# Mutations in a minibinder designed against pyridoxamine 5'-phosphate oxidase

The target was pyridoxamine 5'-phosphate oxidase from Amycolatopsis.

Target sequence: MPMSDSLGLETLDREQCLSLLAGAGLGRVVFTSRAMPAIQPARFALHHGAIVVRTPSQSALFAGVLDSVVAFSVDEFAKDLGAGWFVTVVGRAAEVRDPLVTAELETLPLGCWTGRTDSRYLRIPIESVTGRRILGACSNEALSVIDAPDERSGRVCHS

Starting binder sequence: MKELIELYENIDWEDFDKYYDLFDAGEGLSAENMTILNHVMYLASKGRYEEAHKAFDELIRRLQQ

Modelled complex:
Amino acid sequence: MPMSDSLGLETLDREQCLSLLAGAGLGRVVFTSRAMPAIQPARFALHHGAIVVRTPSQSALFAGVLDSVVAFSVDEFAKDLGAGWFVTVVGRAAEVRDPLVTAELETLPLGCWTGRTDSRYLRIPIESVTGRRILGACSNEALSVIDAPDERSGRVCHS
Amino acid sequence: MKELIELYENIDWEDFDKYYDLFDAGEGLSAENMTILNHVMYLASKGRYEEAHKAFDELIRRLQQ
């Protein structure tokens, strides 16, 4: 396990991160807007291994992220932090312009803009992805001398 | 900013499509006020709506001074 095992964190590989992303539908675009960090909540889906977000055509988000490297962050944590995970994707955001692709994307549950006549789609390729998961670390029960301090065998804790 | 105040008065924290309007209305904020807006956005993205509302109250008070 990583050196943060005492904190109960497991480093996730790419496949695990993608699996968690596939089961989620809400995240945050993190980007720089006029030299300041900005955070935009967004519904998203995975489409051919990339993050896809539907935005209003005139959103300042689109102007701020197009052709720029951004991060996309997704997490789920229990309130007591006894369980949870987070995943961060980094990639260069681009607009989806192919009408065949946008027609396909319109079938995804990315929100409804009933007060707006058009939408644009932002695609963030998963150029890198990192993720960590709380192991649901064994509570005081796991810390009871089940194992010698250097023995990493007490992994049967399920919480 | 009149757009931010209007959004504040009519906020539905579960309407995530409206967060794009919130970001747009925050264009041009000072660094300090943008930091507060980012905090509002983060709290909302986690479902911590009472805290998000409180932070938004503070932003509005600062903007009305």
């Amino acid at each position: 396990m990583p050196m943060s095992d005492s904190l109960g964190l497991e480093t996730l590989d790419r496949e695990q991160c993608l699996s968690l992303l596939a089961g989620a539908g809400l995240g945050r675009v993190v980007f720089t807007s006029r030299a300041m960090p900005a955070i935009q909540p967004a519904r998203f889906a995975l489409h051919h291994g990339a993050i896809v977000v539907r935005t209003p055509s005139q959103s300042a988000l689109f102007a701020g992220v197009l052709d720029s490297v951004v991060a996309f962050s997704v997490d789920e944590f229990a309130k007591d932090l006894g369980a949870g995970w987070f995943v961060t994707v980094v990639g260069r955001a681009a607009e989806v312009r192919d009408p065949l692709v946008t027609a396909e994307l319109e079938t995804l549950p990315l929100g409804c803009w009933t007060g707006r006549t058009d939408s644009r789609y932002l695609r963030i390729p998963i150029e890198s992805v990192t993720g960590r998961r709380i192991l649901g670390a064994c509570s005081n029960e796991a810390l009871s001398v089940i194992d010698a301090p250097d023995e990493r065998s007490g992994r049967v804790c399920h919480s | 900013m009149k757009e931010l105040i209007e959004l504040y008065e009519n906020i539905d924290w579960e309407d995530f499509d409206k967060y794009y309007d919130l970001f747009d209305a925050g264009e041009g904020l000072s660094a300090e006020n943008m930091t507060i807006l980012n905090h509002v956005m983060y709290l909302a993205s986690k479902g911590r709506y009472e805290e998000a509302h409180k932070a938004f109250d503070e932003l509005i008070r600062r903007l009305q001074q």

All structures and outcomes were computed predictions, and none was measured in the laboratory.

1. The first design carried F23A+N38W. Binder Phe23 had packed against target Phe31, Ala60 and Leu61, while binder Asn38 hydrogen-bonded to the backbone of target Pro37 and Ile39. Predicted binding was greatly reduced, and no reliable complex emerged. Alanine probably left a hydrophobic gap, and tryptophan may have been too bulky for the backbone site.

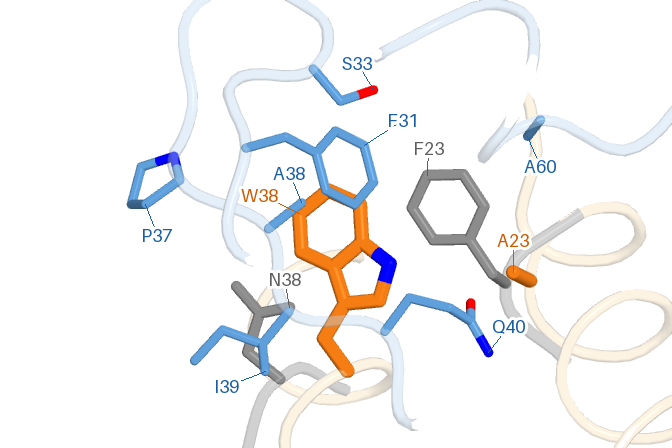
F23A+N38W near target Phe31, Pro37, Ile39 and Ala60, with old side chains in gray, new ones in orange and target residues in blue. Each close-up shows one of several predicted models, with close polar atoms joined by dashes; the discussion ignores those that don't recur across predictions.

2. Y20G+M41I replaced a tyrosine that lay against target Gln40, Thr55, Pro56, Leu61 and Trp113 and hydrogen-bonded to the Arg54 backbone, along with a methionine resting on target Pro41. The pair was predicted to weaken binding severely, leaving the binder's placement uncertain. Glycine would empty that pocket and could destabilize the helix, although isoleucine may also have contributed.

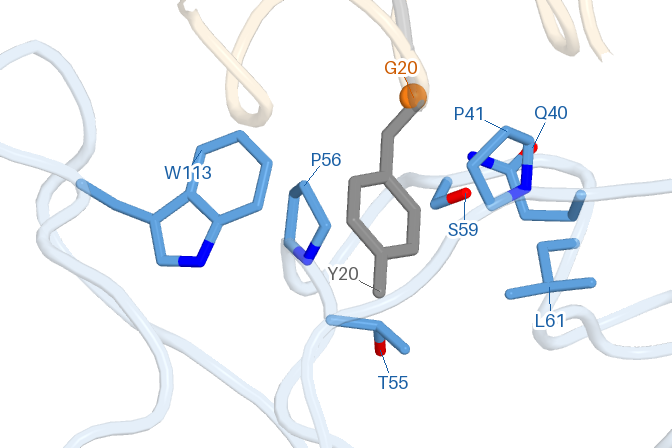
Y20G overlaid on the earlier pose, with target Gln40, Thr55, Pro56 and Leu61.

3. G47P+R48A altered two binder loop residues, neither in steady contact with the target. Predicted binding was greatly improved, and this design became the running best. Pro47 now packed against target Leu26 and Ala48 stayed free, while binder Tyr42 gained a hydrogen bond to target Asp75 and binder Asp24 lost one to the target Ala60 backbone. Proline plausibly added a hydrophobic contact while stiffening the loop.

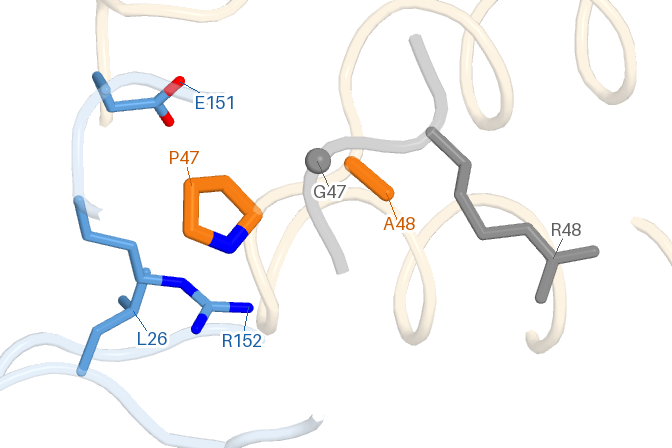
G47P+R48A with target Leu26, Glu151 and Arg152.

4. In G26D+Y42H, the original glycine had only grazed target Arg34, whereas the tyrosine packed on target Arg28 and hydrogen-bonded to Asp75. The combination was predicted to be highly damaging and gave no dependable pose. Histidine may have covered the arginine poorly, or aspartate may not have fitted where glycine sat.

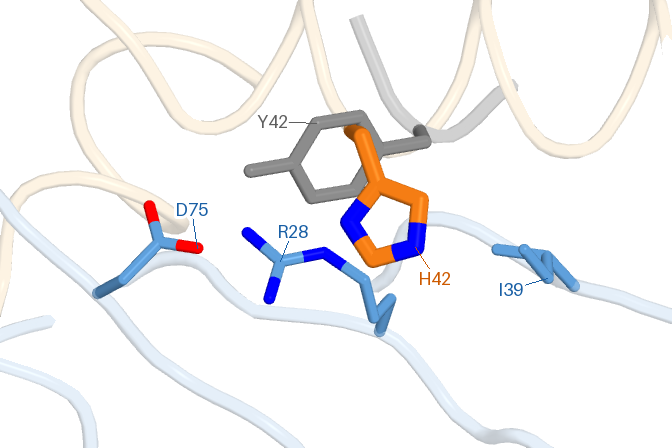
Y42H overlaid on the earlier pose, with target Arg28, Ile39 and Asp75.

5. F16L+Y20H changed two aromatic residues. Binder Phe16 had touched target Leu26, Pro41, Arg43 and Trp113, and binder Tyr20 still filled the pocket by target Pro56, bonded to the Arg54 backbone. The mutations were predicted to strengthen binding and were carried forward. Leu16 kept its predecessor's contacts except Pro41, while His20 retained the pocket packing and hydrogen-bonded to target Ser59 instead. The smaller side chains may have let the helix seat better.

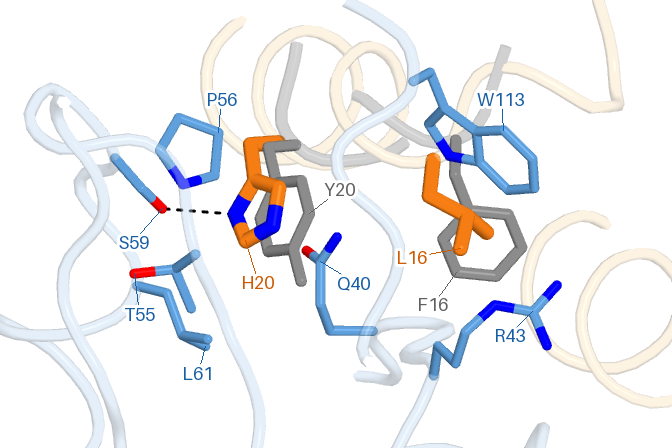
F16L+Y20H with target Gln40, Arg43, Pro56, Ser59 and Trp113.

6. The next design was L29T+M34L+K46Y. Binder Met34 had packed on target Met36, which binder Leu29 merely brushed, and binder Lys46 lay loosely near target Leu26, Arg28 and Asp75. Predicted binding was sharply reduced, with no convincing complex. These modest contacts did not readily explain so large a loss.

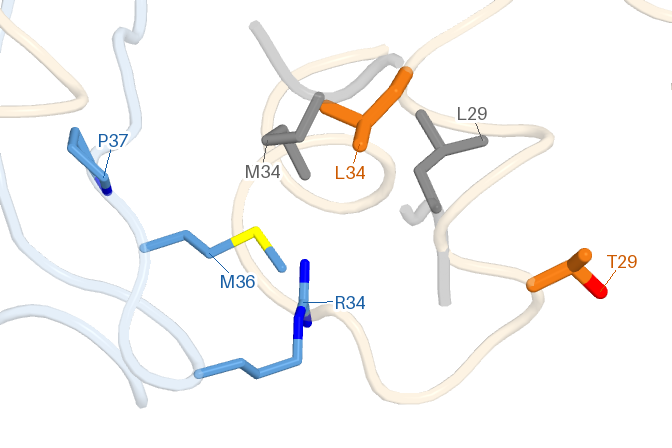
L29T and M34L overlaid on the earlier pose, with target Arg34, Met36 and Pro37.

7. H20F+P47S replaced the histidine bonded to target Ser59 and the proline packed on target Leu26. Together they were predicted to weaken binding greatly. Phe20 occupied the same pocket without the hydrogen bond, and Ser47 scarcely reached Leu26. Either loss could have been responsible.

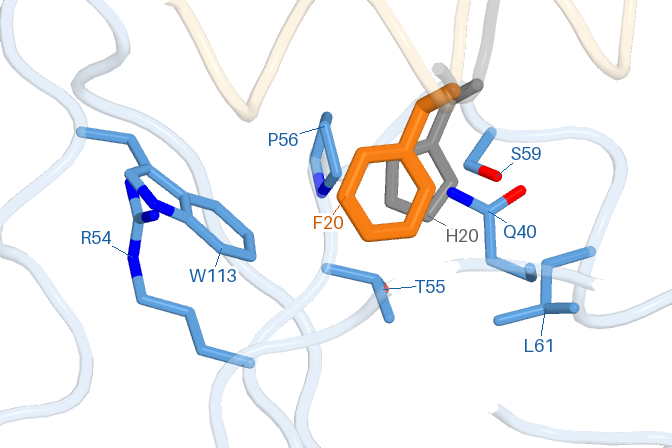
H20F with target Gln40, Pro56, Ser59 and Leu61.

8. D15L+D17N exchanged two aspartates. Binder Asp15 had hardly touched target Trp113, but binder Asp17 formed a salt bridge with target Arg54 and packed on Pro56. This design was predicted to bind far more weakly, and its position could not be assigned. Losing negative charge beside the target's arginines was a plausible cause.

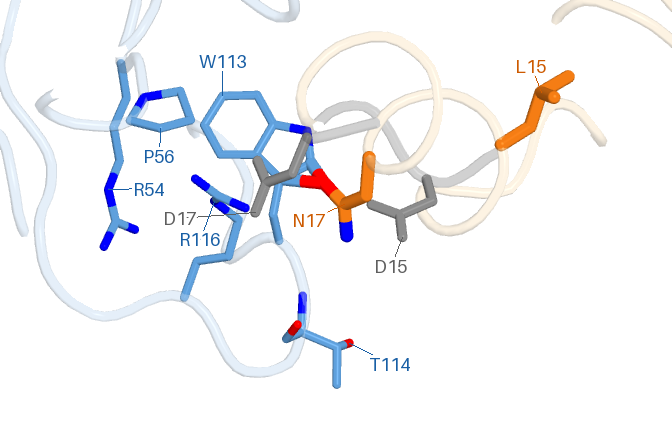
D15L+D17N with target Arg54, Pro56, Trp113 and Arg116.

9. E14R+Y42F concerned a glutamate at the fringe of target Trp113 and the tyrosine contacting target Arg28 and Asp75. Predicted binding was essentially unchanged, and the running best was retained. Arg14 made no lasting contact, and Phe42 still packed on Arg28 without bonding to Asp75. The hydroxyl therefore seemed dispensable, although a new salt bridge from binder Asp17 to target Arg116 may have compensated.

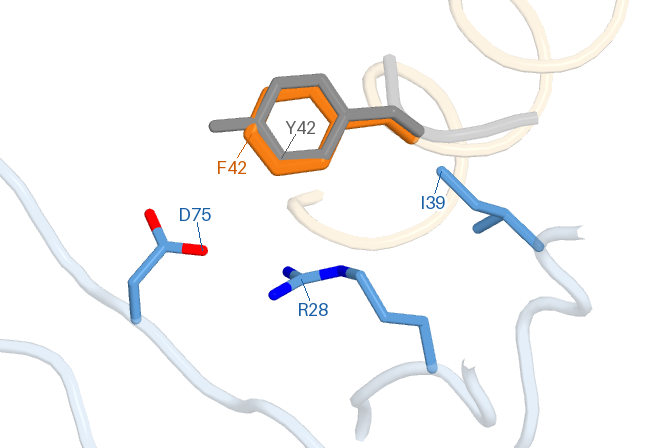
Y42F with target Arg28, Ile39 and Asp75.

10. Y19S+H20K+K46F came next. Binder Tyr19 had packed on target Pro41 and made a backbone hydrogen bond to Gln40, binder His20 bonded to target Ser59, and binder Lys46 was peripheral. The mutations were predicted to be very damaging, and no stable placement was found. Serine probably covered Pro41 poorly, and lysine would have brought positive charge close to target Arg54.

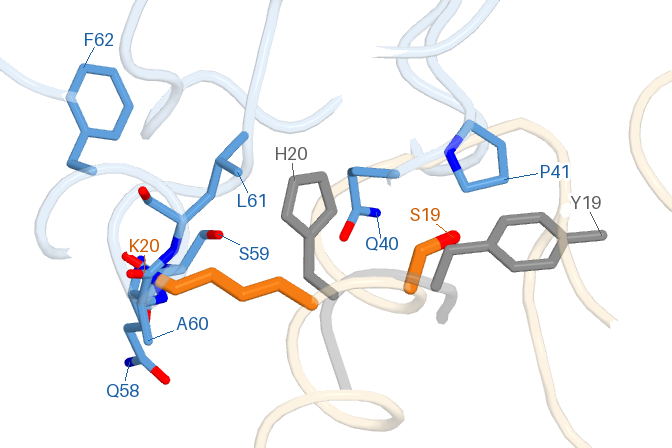
Y19S and H20K overlaid on the earlier pose, with target Gln40, Pro41, Ser59 and Leu61.

11. D17E+Y42W enlarged the aspartate paired with target Arg54 and the tyrosine lying on target Arg28. Predicted binding was much reduced, with no trustworthy pose. Since charge and aromatic character were both preserved, excess size at one or both sites was the likely difficulty.

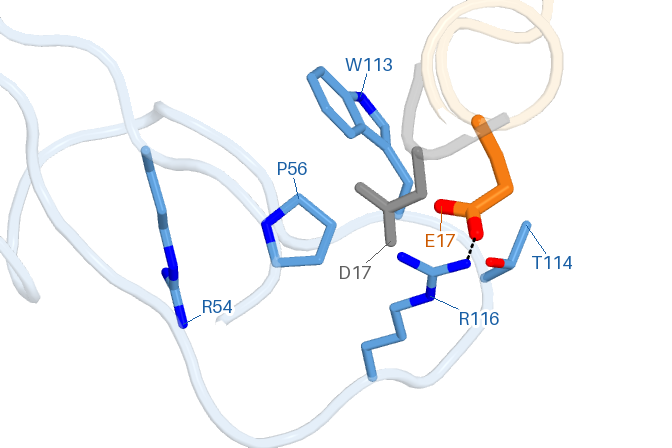
D17E with target Arg54, Pro56, Thr114 and Arg116.

12. L16Y+M41L replaced the leucine contacting target Leu26, Arg43 and Trp113 and the methionine spanning target Ile39 and Pro41. The pair was predicted to weaken binding markedly and yielded no credible complex. Tyrosine's hydroxyl may have been hard to accommodate, or branched leucine may have fitted less well than flexible methionine.

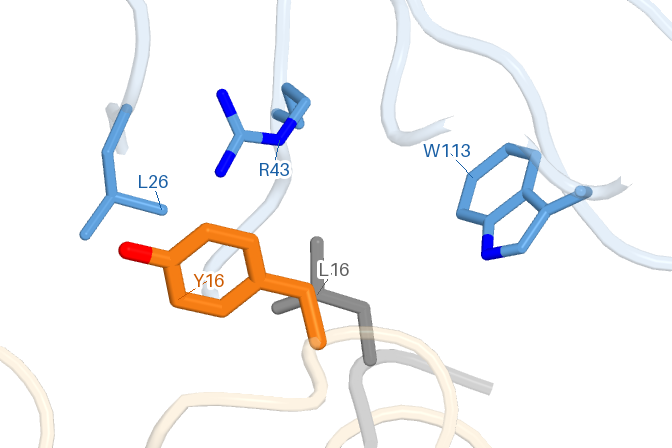
L16Y with target Leu26, Arg43 and Trp113.

13. Y19M+E27L+A48R changed the tyrosine at target Gln40 and Pro41 and a glutamate packed on target Arg34, and restored the original arginine at a position without steady contacts. Predicted binding was improved, making this the running best. Met19 and Leu27 kept their predecessors' contacts, and Arg48 remained free. Binder Leu16 shifted from target Trp113 to Pro41 and Ala42, and binder Asp17 gained a hydrogen bond to target Thr114, suggesting that the helix had settled more favorably. The return of Arg48 also pointed to proline as the source of the gain in design 3.

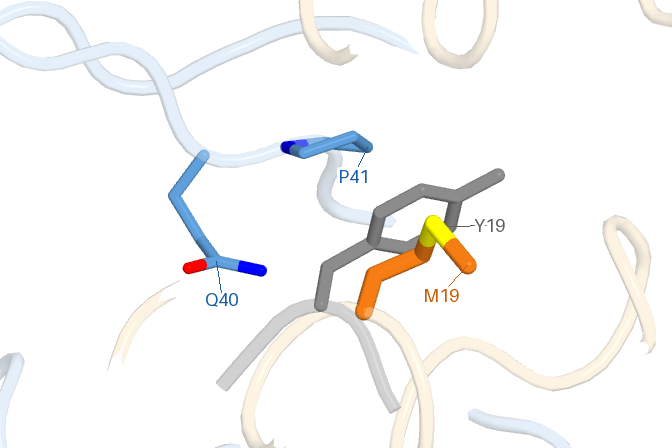
Y19M with target Gln40 and Pro41.

14. M41E+Y42M+S45A altered one face of the binder's third helix. Met41 had packed on target Ile39 and Pro41, Tyr42 lay on target Arg28, and Ser45 hydrogen-bonded to that arginine. The set was predicted to be severely damaging, and the pose became unreliable. Placing a charge on a hydrophobic patch while removing both the ring and the hydroxyl beside Arg28 probably accounted for this.

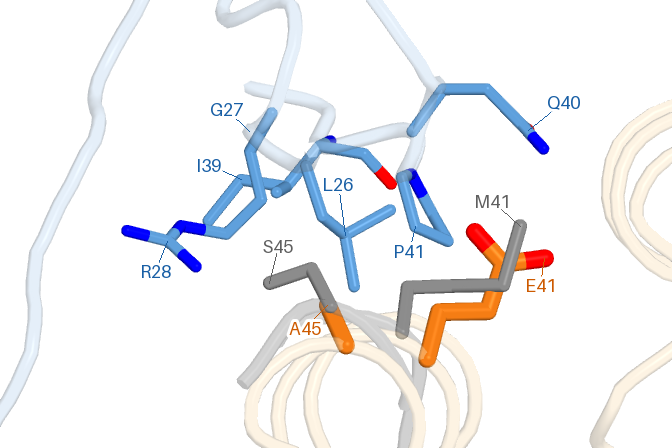
M41E and S45A with target Arg28, Ile39 and Pro41.

15. L16F+H20Y restored the starting residues in place of the leucine on target Leu26, Pro41, Ala42 and Arg43 and the histidine bonded to target Ser59. Predicted binding was reduced, though less drastically than in design 14. Phe16 left Leu26 and reached target Gly111, Cys112 and Trp113, and Tyr20 bonded to the target Arg54 backbone again. Binder Asp17 lost its salt bridge to Arg54, suggesting that the larger rings displaced it.

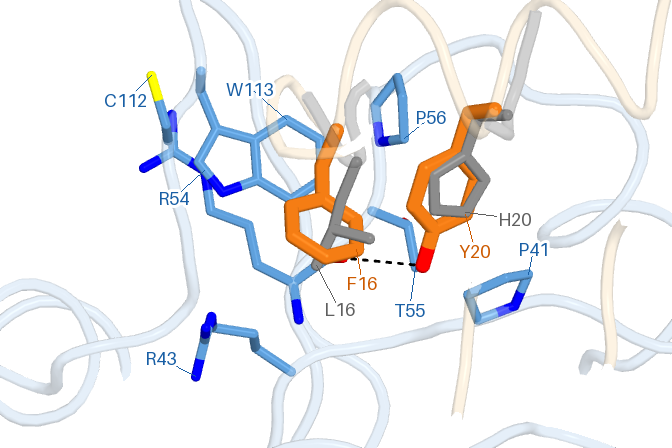
L16F+H20Y with target Arg43, Arg54, Pro56, Cys112 and Trp113.

16. N38L+A44L substituted the asparagine bonded to the backbone of target Pro37 and Ile39 and an alanine just within reach of target Leu26 and Pro41. The mutations were predicted to weaken binding substantially, leaving no well-defined complex. Leucine cannot supply the amide's hydrogen bonds, and at binder position 44 it may have caused crowding.

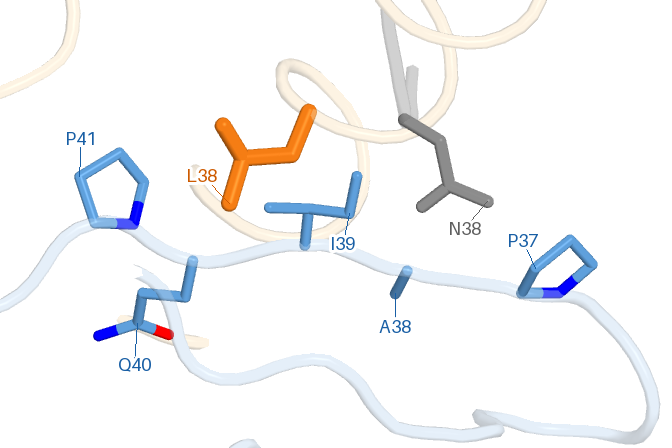
N38L with target Pro37, Ala38, Ile39 and Gln40.

17. D17P+N38E+A44E changed the same asparagine and alanine, together with the aspartate engaging target Arg54, Thr114 and Arg116. Predicted binding was greatly reduced, again without a reliable pose. Proline would remove the salt bridge, and glutamate, unlike asparagine, has no side-chain donor for backbone carbonyls.

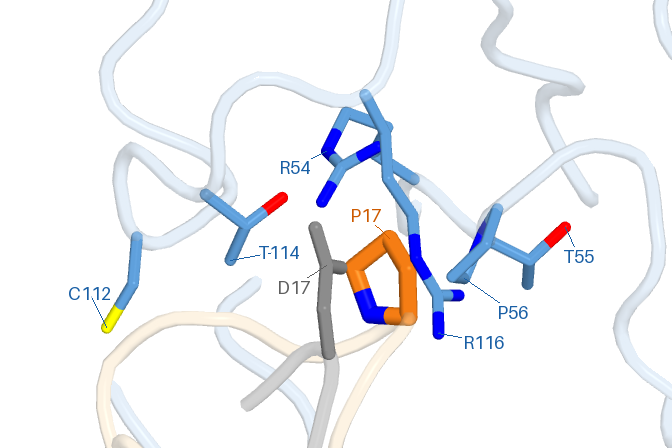
D17P overlaid on the earlier pose, with target Arg54, Pro56, Thr114 and Arg116.

Design 13 was the best overall. It differed from the start by F16L+Y19M+Y20H+E27L+G47P and had a confidently modelled interface, with greatly improved predicted binding.

Final binder sequence: MKELIELYENIDWEDLDKMHDLFDAGLGLSAENMTILNHVMYLASKPRYEEAHKAFDELIRRLQQ

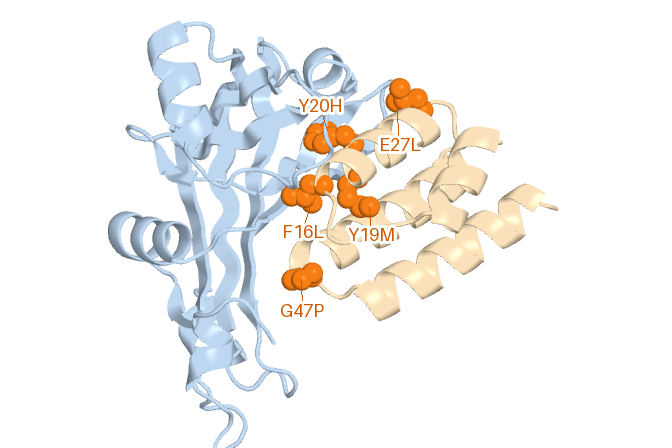
The final complex, with the target in pale blue, the binder in pale orange and side chains differing from the start as orange spheres.

Because mutations were always combined, the preferences of single positions remained inferences. On the binder's second helix, the predictions favored leucine at 16 paired with histidine at 20, the latter filling the pocket by target Pro56 and bonding to Ser59. They also favored aspartate at 17 beside target Arg54 and Arg116, a sizeable nonpolar residue at 19 over target Pro41, and phenylalanine at 23 against target Phe31.

On the third helix, the favored residues were asparagine at 38 for the exposed target backbone, methionine at 41 over target Ile39 and Pro41, and tyrosine or phenylalanine at 42 with serine at 45 around target Arg28. A proline at 47 was favored against target Leu26. The predictions argued against emptying the hydrophobic sites or placing charge in them, changing binder Asp17 or Asn38, losing the polar group at 20, and adding bulk at 16, 42 or 44.